Minibinder designs against a Mor transcription activator domain-containing protein

The target was a Mor transcription activator domain-containing protein from Gammaproteobacteria, possibly a single domain of the full protein.

Target sequence: MEEKLQSLADKIARNKPLNVDEAASVAAILQILAQGFDPRPYFTPERDHAFPRVAADIVLYARIERARTHSTQAKALEITANQAGISITTAKRVYERVRNTYFQEK

Starting binder, 86 residues: SKVDEAFEKLLIEVEEVLKKAKPLLKELKEKGETEKAYILQQGITILQSLIAQFEKTKDEKEKASILMDVNDLKNFIKKFIRFNSN

Predicted structure:
């Protein structure tokens, strides 16, 4: 994490443009800090760039849930994946991950 | 307009949901449930960003799309509170 942060800081100090992934990482770090969290656990080697994906995953999950109010899960995944420009397989992975991680029944 | 009327009614519901979400956020942080606290905070942040986008947008089709996303995020947070409050 420190090496990655130093690289980003060097780019900004030298007025070099950040690519999409780099910009998302900086924005995520600033958001985490602004919210009062330590960003270090969220940028482990296993979860590189996880925070930009988390925000997109929340929106995708919420849209799928809306579609499910008037369709099957399979159809909701299809509709939402098409709207988002992603594969149905990707939409299913995101939906199940969010559900299994944060909405486990007791 | 009908979209604007729906938005005003939705904001009432959003305020009620956020009143419950903020104490839960504090509780999760105090308990060391950092991953859950982060997700709840992200949901709140996205919801607030969508509301700001609605208010600055003039196009009625775009406003209607944003309105649906506001409602979606409100329901996400409401569900999160239900599953993570007790």
């Amino acid at each position: 994490m420190e090496e990655k942060l130093q690289s980003l800081a060097d780019k900004i100090a030298r007025n070099k443009p950040l690519n999409v992934d780099e910009a998302a990482s900086v924005a995520a770090i600033l958001q985490i800090l602004a919210q009062g969290f330590d960003p270090r656990p969220y940028f482990t080697p296993e979860r590189d760039h996880a925070f930009p994906r988390v925000a997109a995953d929340i929106v995708l999950y919420a849209r799928i849930e809306r579609a499910r109010t008037h369709s099957t899960q399979a159809k909701a995944l299809e509709i939402t994946a098409n709207q988002a420009g992603i594969s149905i397989t990707t939409a299913k992975r995101v939906y199940e991950r969010v559900r299994n991680t944060y909405f486990q029944e007791k | 307009s009908k979209v604007d009327e729906a938005f005003e009614k939705l904001l009432i519901e959003v305020e009620e949901v956020l009143k419950k979400a903020k104490p839960l956020l504090k509780e999760l942080k105090e308990k060391g449930e950092t991953e859950k606290a982060y997700i709840l905070q992200q949901g709140i942040t996205i919801l607030q960003s969508l509301i700001a986008q609605f208010e600055k947008t003039k196009d009625e089709k775009e406003k209607a799309s944003i309105l649906m996303d506001v409602n979606d995020l409100k329901n996400f947070i409401k569900k999160f509170i239900r599953f993570n409050s007790n």

The site centered on a target helix carrying nonpolar Val54, Ala55, Ile58, Val59 and Ala62, followed by charged Arg63, Glu65 and Arg66. Aromatic residues, including Phe37, Tyr61, Tyr102 and Phe103, lay around it. The starting binder met this surface with its second and third helices and served as the first running best. All structures and binding changes described here were computed from modelled interfaces, and none was measured.

Design 1. Mutating binder Phe80 to Lys and Phe83 to His sharply lowered predicted affinity relative to the starting binder. Phe80 had rested against target Tyr102 and Phe103, and Phe83 against target Phe103 and Gln104. The variant could not be placed reliably. Charged and polar replacements probably suited this aromatic patch poorly, though their separate effects were unknown.

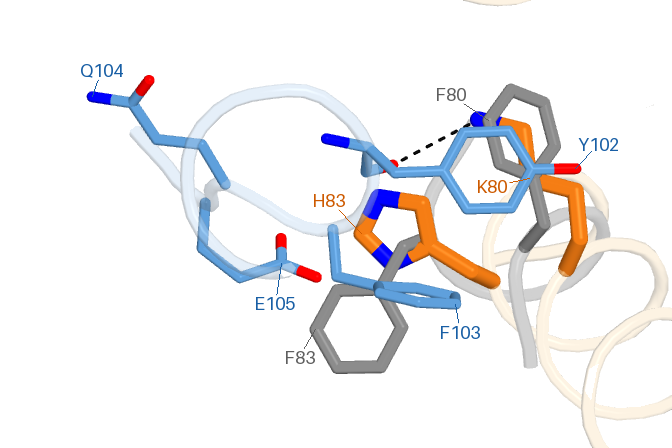
Binder Phe80 to Lys and Phe83 to His near target Tyr102, Phe103 and Gln104, with old side chains gray, new ones orange and target residues blue. Only one of the repeated predictions is pictured each time, with dashes for its possible hydrogen bonds; the text goes by what most predictions agree on, which may be fewer bonds.

Design 2. For binder Phe76 to Asn, the computed verdict was strongly detrimental. The ring, on the third helix, had lain against target Ile58, Tyr61 and Phe103, and no dependable binding arrangement emerged without it. A small polar amide was probably a poor match for such hydrophobic surroundings.

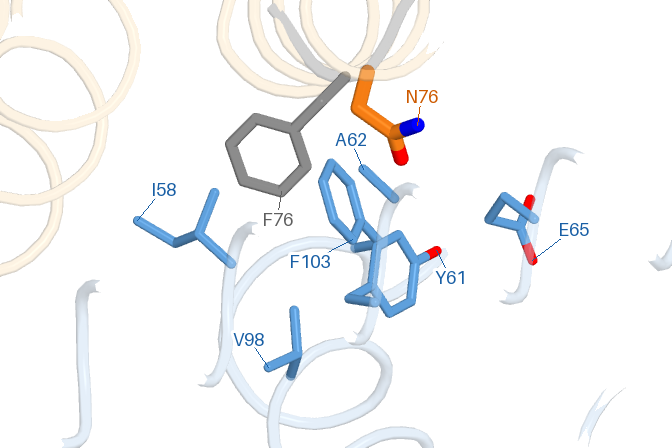
Binder Phe76 to Asn, overlaid on the earlier pose, near target Ile58, Tyr61 and Phe103.

Design 3. What binder Ala37 to Ile and Phe76 to Val did was greatly reduce predicted binding. Ala37 had made no consistent target contact, and the variant's position on the target was uncertain. Valine may have been too small to cover the surface under Phe76, but the extra bulk at position 37 could also have been responsible.

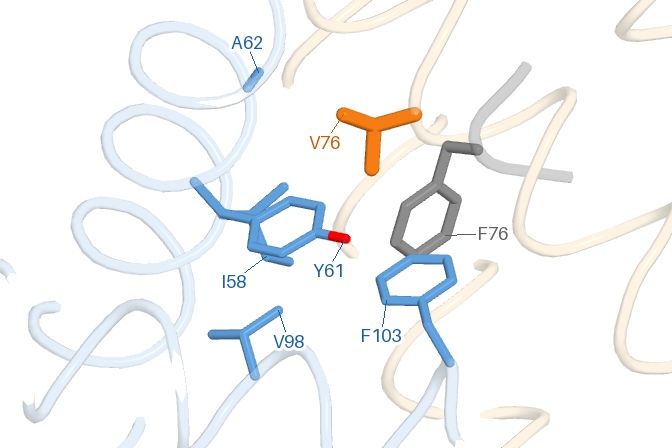
Binder Phe76 to Val near target Ile58, Tyr61, Ala62 and Phe103.

Design 4. Changing binder Tyr38 to Phe and Phe76 to Tyr lowered predicted affinity. Tyr38, on the second helix, had contacted target Tyr42, Phe51 and Val54. The pair removed a hydroxyl there and added one at position 76, where burying a polar group might have been costly. Without a trustworthy pose, this remained conjecture.

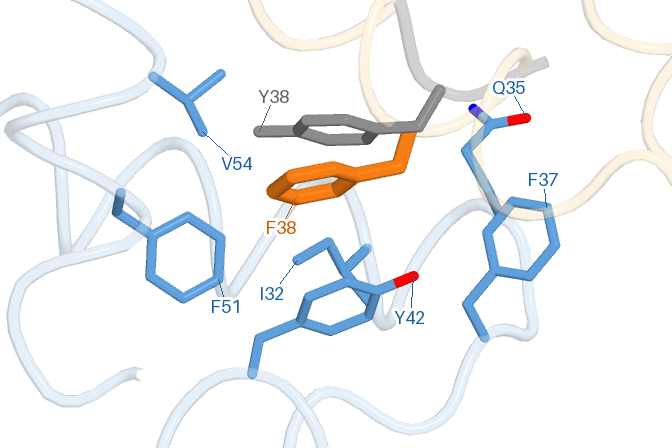
Binder Tyr38 to Phe near target Phe37, Tyr42, Phe51 and Val54.

Design 5. The binder Phe83 to Ile variant was predicted to be detrimental. Isoleucine kept the contact with target Phe103 but lost Gln104. Elsewhere, binder Ile39 gained target Ile58, while binder Glu35 lost its salt bridge to target Arg47. A broad ring seemed to cover this target loop better than a branched aliphatic chain.

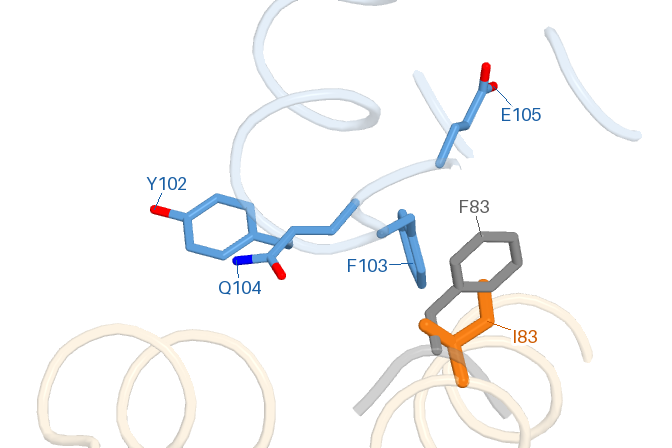
Binder Phe83 to Ile beside target Tyr102, Phe103, Gln104 and Glu105.

Design 6. The modelled effect of binder Lys79 to Val was to reduce binding. Lysine had hydrogen-bonded to target Tyr61, formed a salt bridge with target Glu65 and leaned on target Phe103. Valine offered neither the reach nor the charged tip, which plausibly explained why the variant had no well-defined placement.

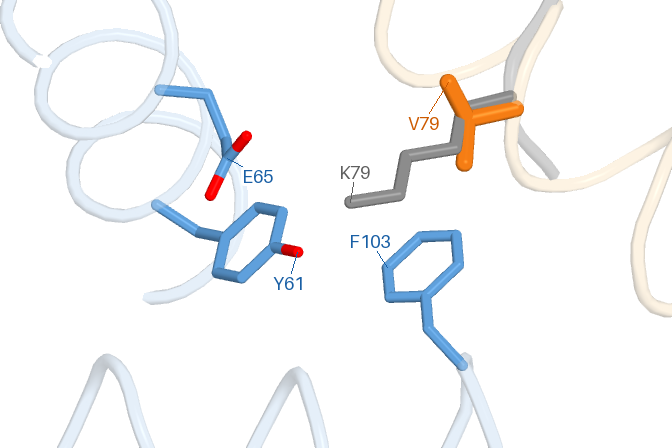
Binder Lys79 to Val near target Tyr61, Glu65 and Phe103.

Design 7. Mutating binder Leu73 to Ser lowered predicted affinity. Leucine had only grazed target Ile58 and Ala62, yet the variant could not be positioned with confidence. Those light contacts hardly explained the loss, although a side chain as small as serine may have left a gap or weakened the binder's own packing.

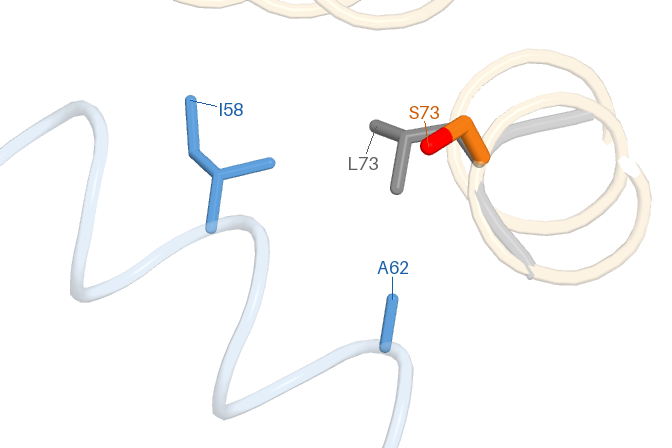
Binder Leu73 to Ser, overlaid on the earlier pose, near target Ile58 and Ala62.

Design 8. For binder Glu35 to Phe, the computed verdict was inconsequential. The salt bridge with target Arg47 gave way to packing against target Pro41 and Tyr42, plus a backbone hydrogen bond to Tyr42. The exchange appeared roughly even, and the starting binder remained the running best.

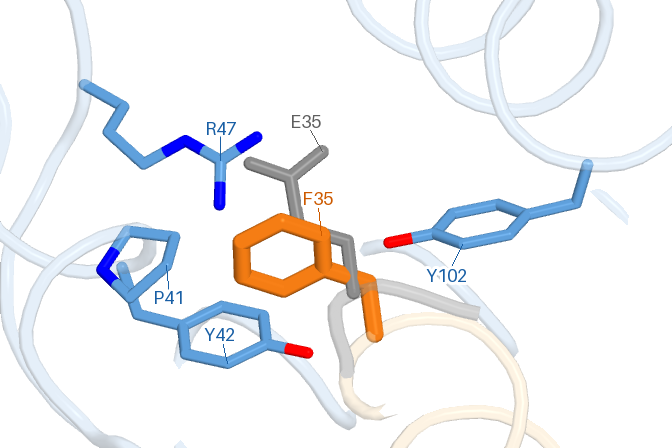
Binder Glu35 to Phe near target Pro41, Tyr42 and Arg47.

Design 9. What binder Ile39 to Phe did was boost predicted binding. Isoleucine had contacted only target Tyr102, whereas the ring also reached target Val54, Ile58 and Val98, apparently filling a hydrophobic recess. Binder Tyr38 and Gln41 gained contact with target Phe37, and binder Asp69 formed a salt bridge with target Arg66. Phe39 was carried forward in the new running best.

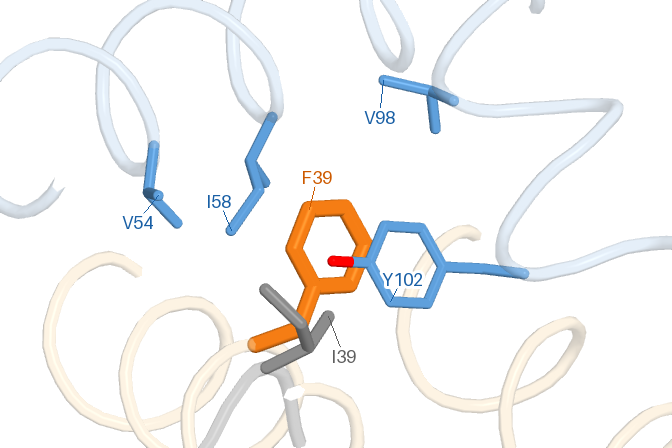
Binder Ile39 to Phe among target Val54, Ile58, Val98 and Tyr102.

Design 10. Changing binder Ser65 to Glu kept predicted affinity about the same. Neither side chain made steady contact with the target, so the added charge presumably had no partner. Binder Gln42 lost contact with target Phe51 at no evident cost. The mutation was not kept.

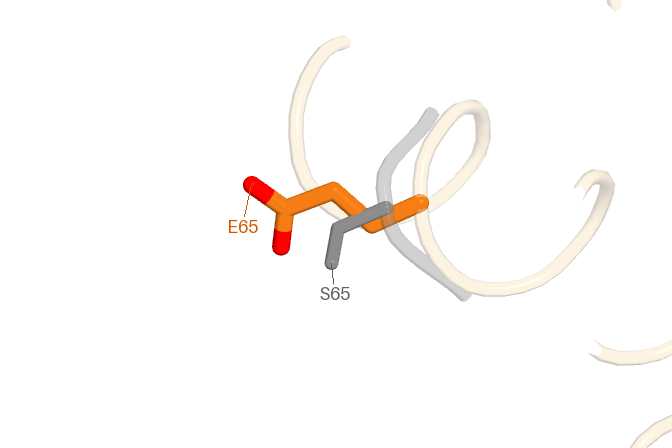
Binder Ser65 to Glu, with no target residue close enough to be drawn.

Design 11. The variant combining binder Ile46 to Val and Phe83 to His was predicted to be detrimental. Ile46 had spanned target Ala55, Ile58 and Val59, but valine reached only Ala55. His83 kept target Phe103 while losing Gln104 and Glu105, and the salt bridge from binder Asp69 to target Arg66 disappeared. Both smaller side chains covered less surface, so either could have contributed.

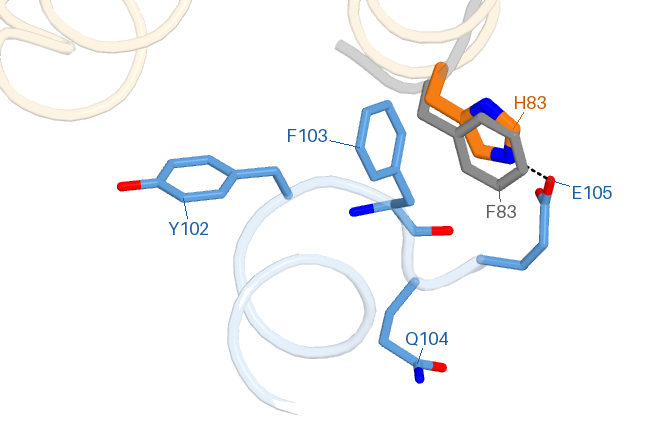
Binder Phe83 to His beside target Phe103, Gln104 and Glu105.

Design 12. The modelled effect of binder Ile46 to Leu was to reduce binding. Despite its equal size, leucine only brushed target Ala55, Ile58 and Val59. Binder Gln42 also lost target Phe51, and binder Asp69 lost its salt bridge to target Arg66. This suggested that the patch needed isoleucine's branching pattern as well as its volume.

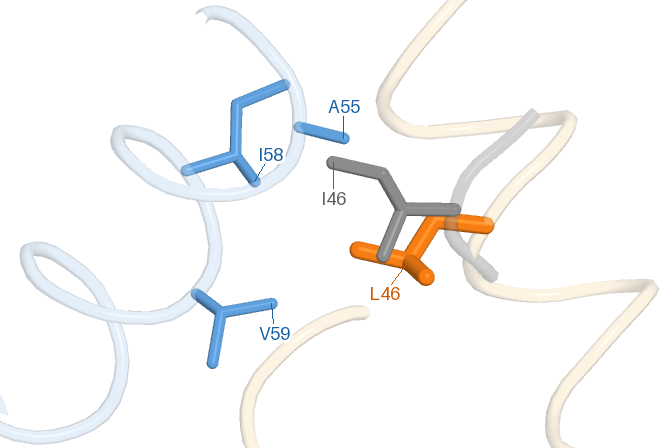
Binder Ile46 to Leu facing target Ala55, Ile58 and Val59.

Design 13. Mutating binder Ala37 to Ser and Phe76 to Tyr sharply lowered predicted affinity. In the running best, Ala37 lay against target Phe37, so both mutations added a hydroxyl at a nonpolar contact. No credible pose resulted. Tyr76 had also appeared in design 4, which cast suspicion on it, although it was never tested alone.

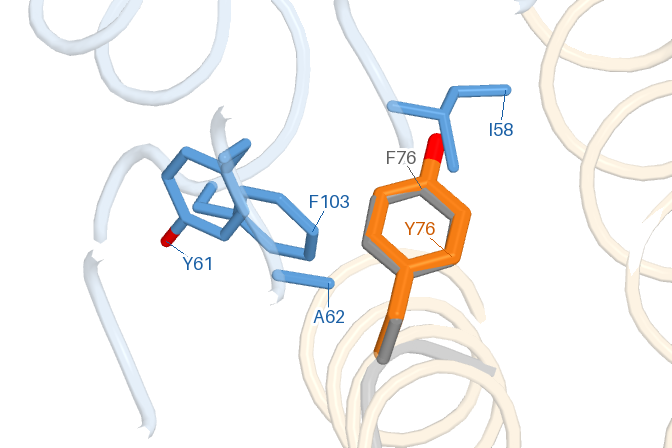
Binder Phe76 to Tyr, overlaid on the earlier pose, near target Ile58, Tyr61 and Phe103.

Design 14. For binder Phe76 to Ile, the computed verdict was beneficial. Isoleucine kept target Tyr61, gave up Ile58 and Phe103, and gained Ala62. Binder Phe39 now reached target Phe103, while binder Gln42 lost target Phe51 and binder Asp72 lost target Ala62. A medium-sized hydrophobic side chain may have fitted better alongside Phe39. The similar valine in design 3 had been smaller, paired with another mutation and tested without Phe39. Ile76 joined the running best.

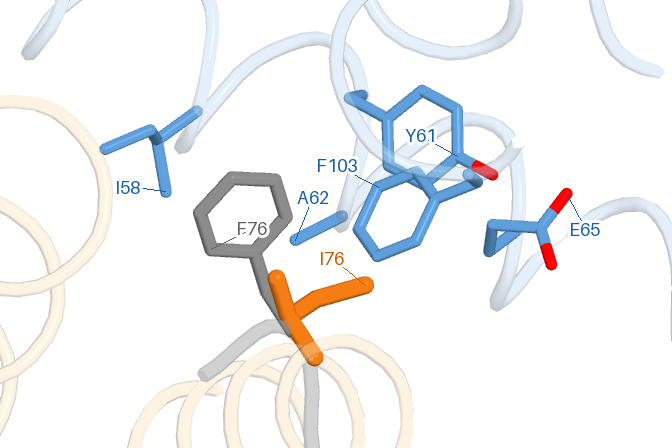
Binder Phe76 to Ile near target Ile58, Tyr61, Ala62 and Phe103.

Design 15. What binder Tyr38 to Asp did was leave predicted binding essentially as it was. Packing against target Phe37, Tyr42 and Val54 was replaced by a salt bridge to target Arg47. Binder Lys29, Ala37 and Gln41 lost target Phe37, while binder Ile46, Ser49 and Asp69 gained target Tyr42, Pro41 and Phe37, respectively. This region seemed to allow alternative arrangements of similar quality. The running best retained Tyr38.

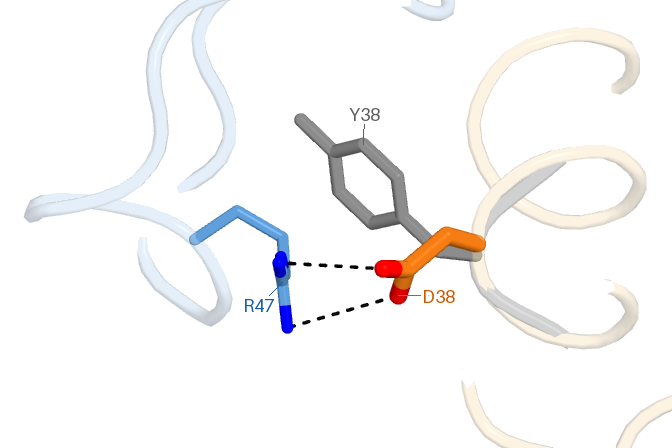
Binder Tyr38 to Asp near target Arg47, with the old binder overlaid on the new pose.

Design 16. Changing binder Glu35 to Lys and Leu73 to His raised predicted affinity. Glu35 had by then only skimmed target Tyr42, Thr101 and Tyr102, and lysine merely brushed Tyr102. Histidine packed against target Ile58, Val59 and Ala62, where leucine had made only glancing contact. Fuller coverage by the ring was a plausible cause, consistent with the loss seen for serine, but the charge reversal at position 35 could also have helped. Both mutations entered the running best.

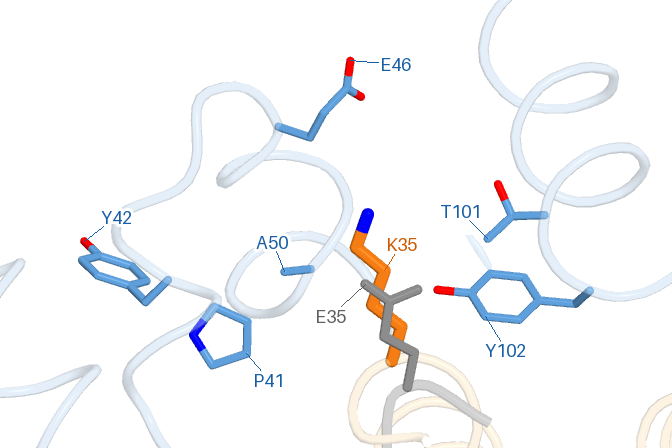
Binder Glu35 to Lys near target Tyr42, Thr101 and Tyr102.

Design 17. The binder Asp72 to Glu variant was predicted to be strongly detrimental. Aspartate had formed a salt bridge with target Arg66. Glutamate contacted target Ala62, Glu65 and Arg66 but lost that bridge, and its extra length brought it near the negative charge of Glu65, probably causing repulsion. The binder shifted, with its Lys29 and Ala37 leaving target Phe37 and its Lys36 leaving target Tyr102.

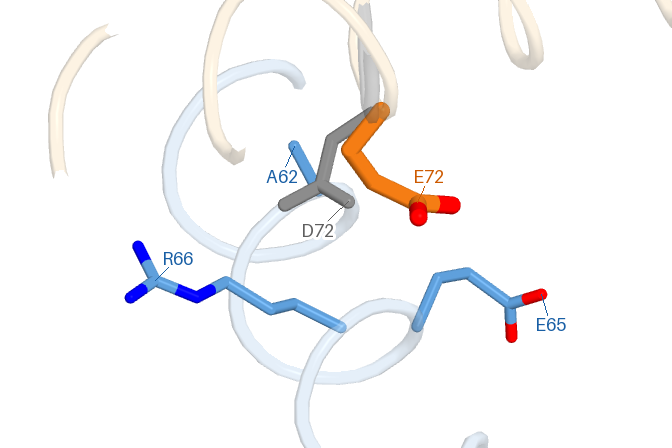
Binder Asp72 to Glu near target Ala62, Glu65 and Arg66, with the old binder overlaid on the new pose.

Design 18. The modelled effect of binder Asp72 to Tyr and Ile76 to Trp was to reduce binding greatly. The pair removed the charge facing target Arg66 and put a large ring where isoleucine had met target Tyr61 and Ala62. No reliable complex was obtained. Lost charge pairing, crowding or both could have been responsible.

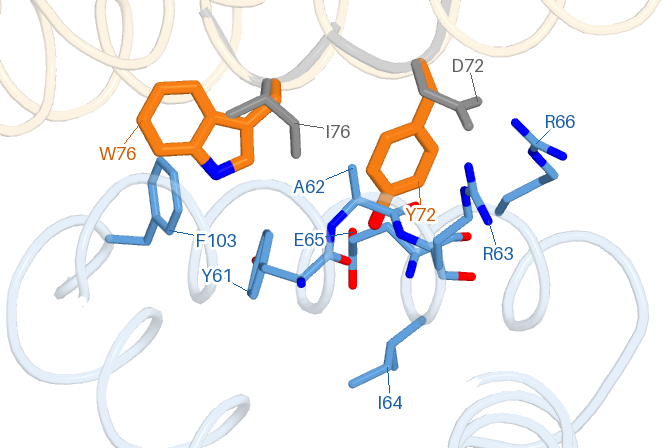
Binder Asp72 to Tyr and Ile76 to Trp, overlaid on the earlier pose, near target Tyr61, Ala62, Glu65 and Arg66.

The overall best was design 16, which carried Glu35 to Lys, Ile39 to Phe, Leu73 to His and Phe76 to Ile. It was predicted to bind far better than the starting binder, with a confidently modelled interface.

Final sequence: SKVDEAFEKLLIEVEEVLKKAKPLLKELKEKGETKKAYFLQQGITILQSLIAQFEKTKDEKEKASILMDVNDHKNIIKKFIRFNSN

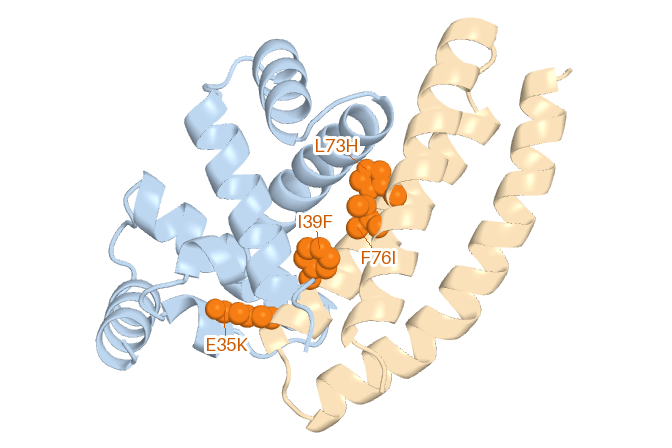
The whole final complex, with the target pale blue, the binder pale orange and side chains that differ from the start shown as orange spheres.

The predictions favored close-fitting packing along the target helix from Val54 to Ala62 and the neighboring aromatic residues. In the binder, this meant a phenylalanine at 39 reaching between target Val54, Ile58, Val98, Tyr102 and Phe103, isoleucine at 46 and, with Phe39 present, isoleucine at 76. Histidine suited position 73, though it was tested only with Lys35. Phenylalanines at 80 and 83 covered the target's Tyr102 to Glu105 stretch, with the clearer evidence for 83.

Beside that core, the predictions favored charges of the right length: binder Lys79 toward target Tyr61 and Glu65, and a short Asp72 toward target Arg66. Binder Asp69 also paired with target Arg63 and Arg66, but was never varied. Binder positions 35, 38 and 65 each tolerated a very different side chain. The predictions argued against shrinking binder residues 73, 79 or 83, reshaping Ile46, extending an acid toward target Glu65, and placing a polar or, less certainly, an oversized side chain at 76.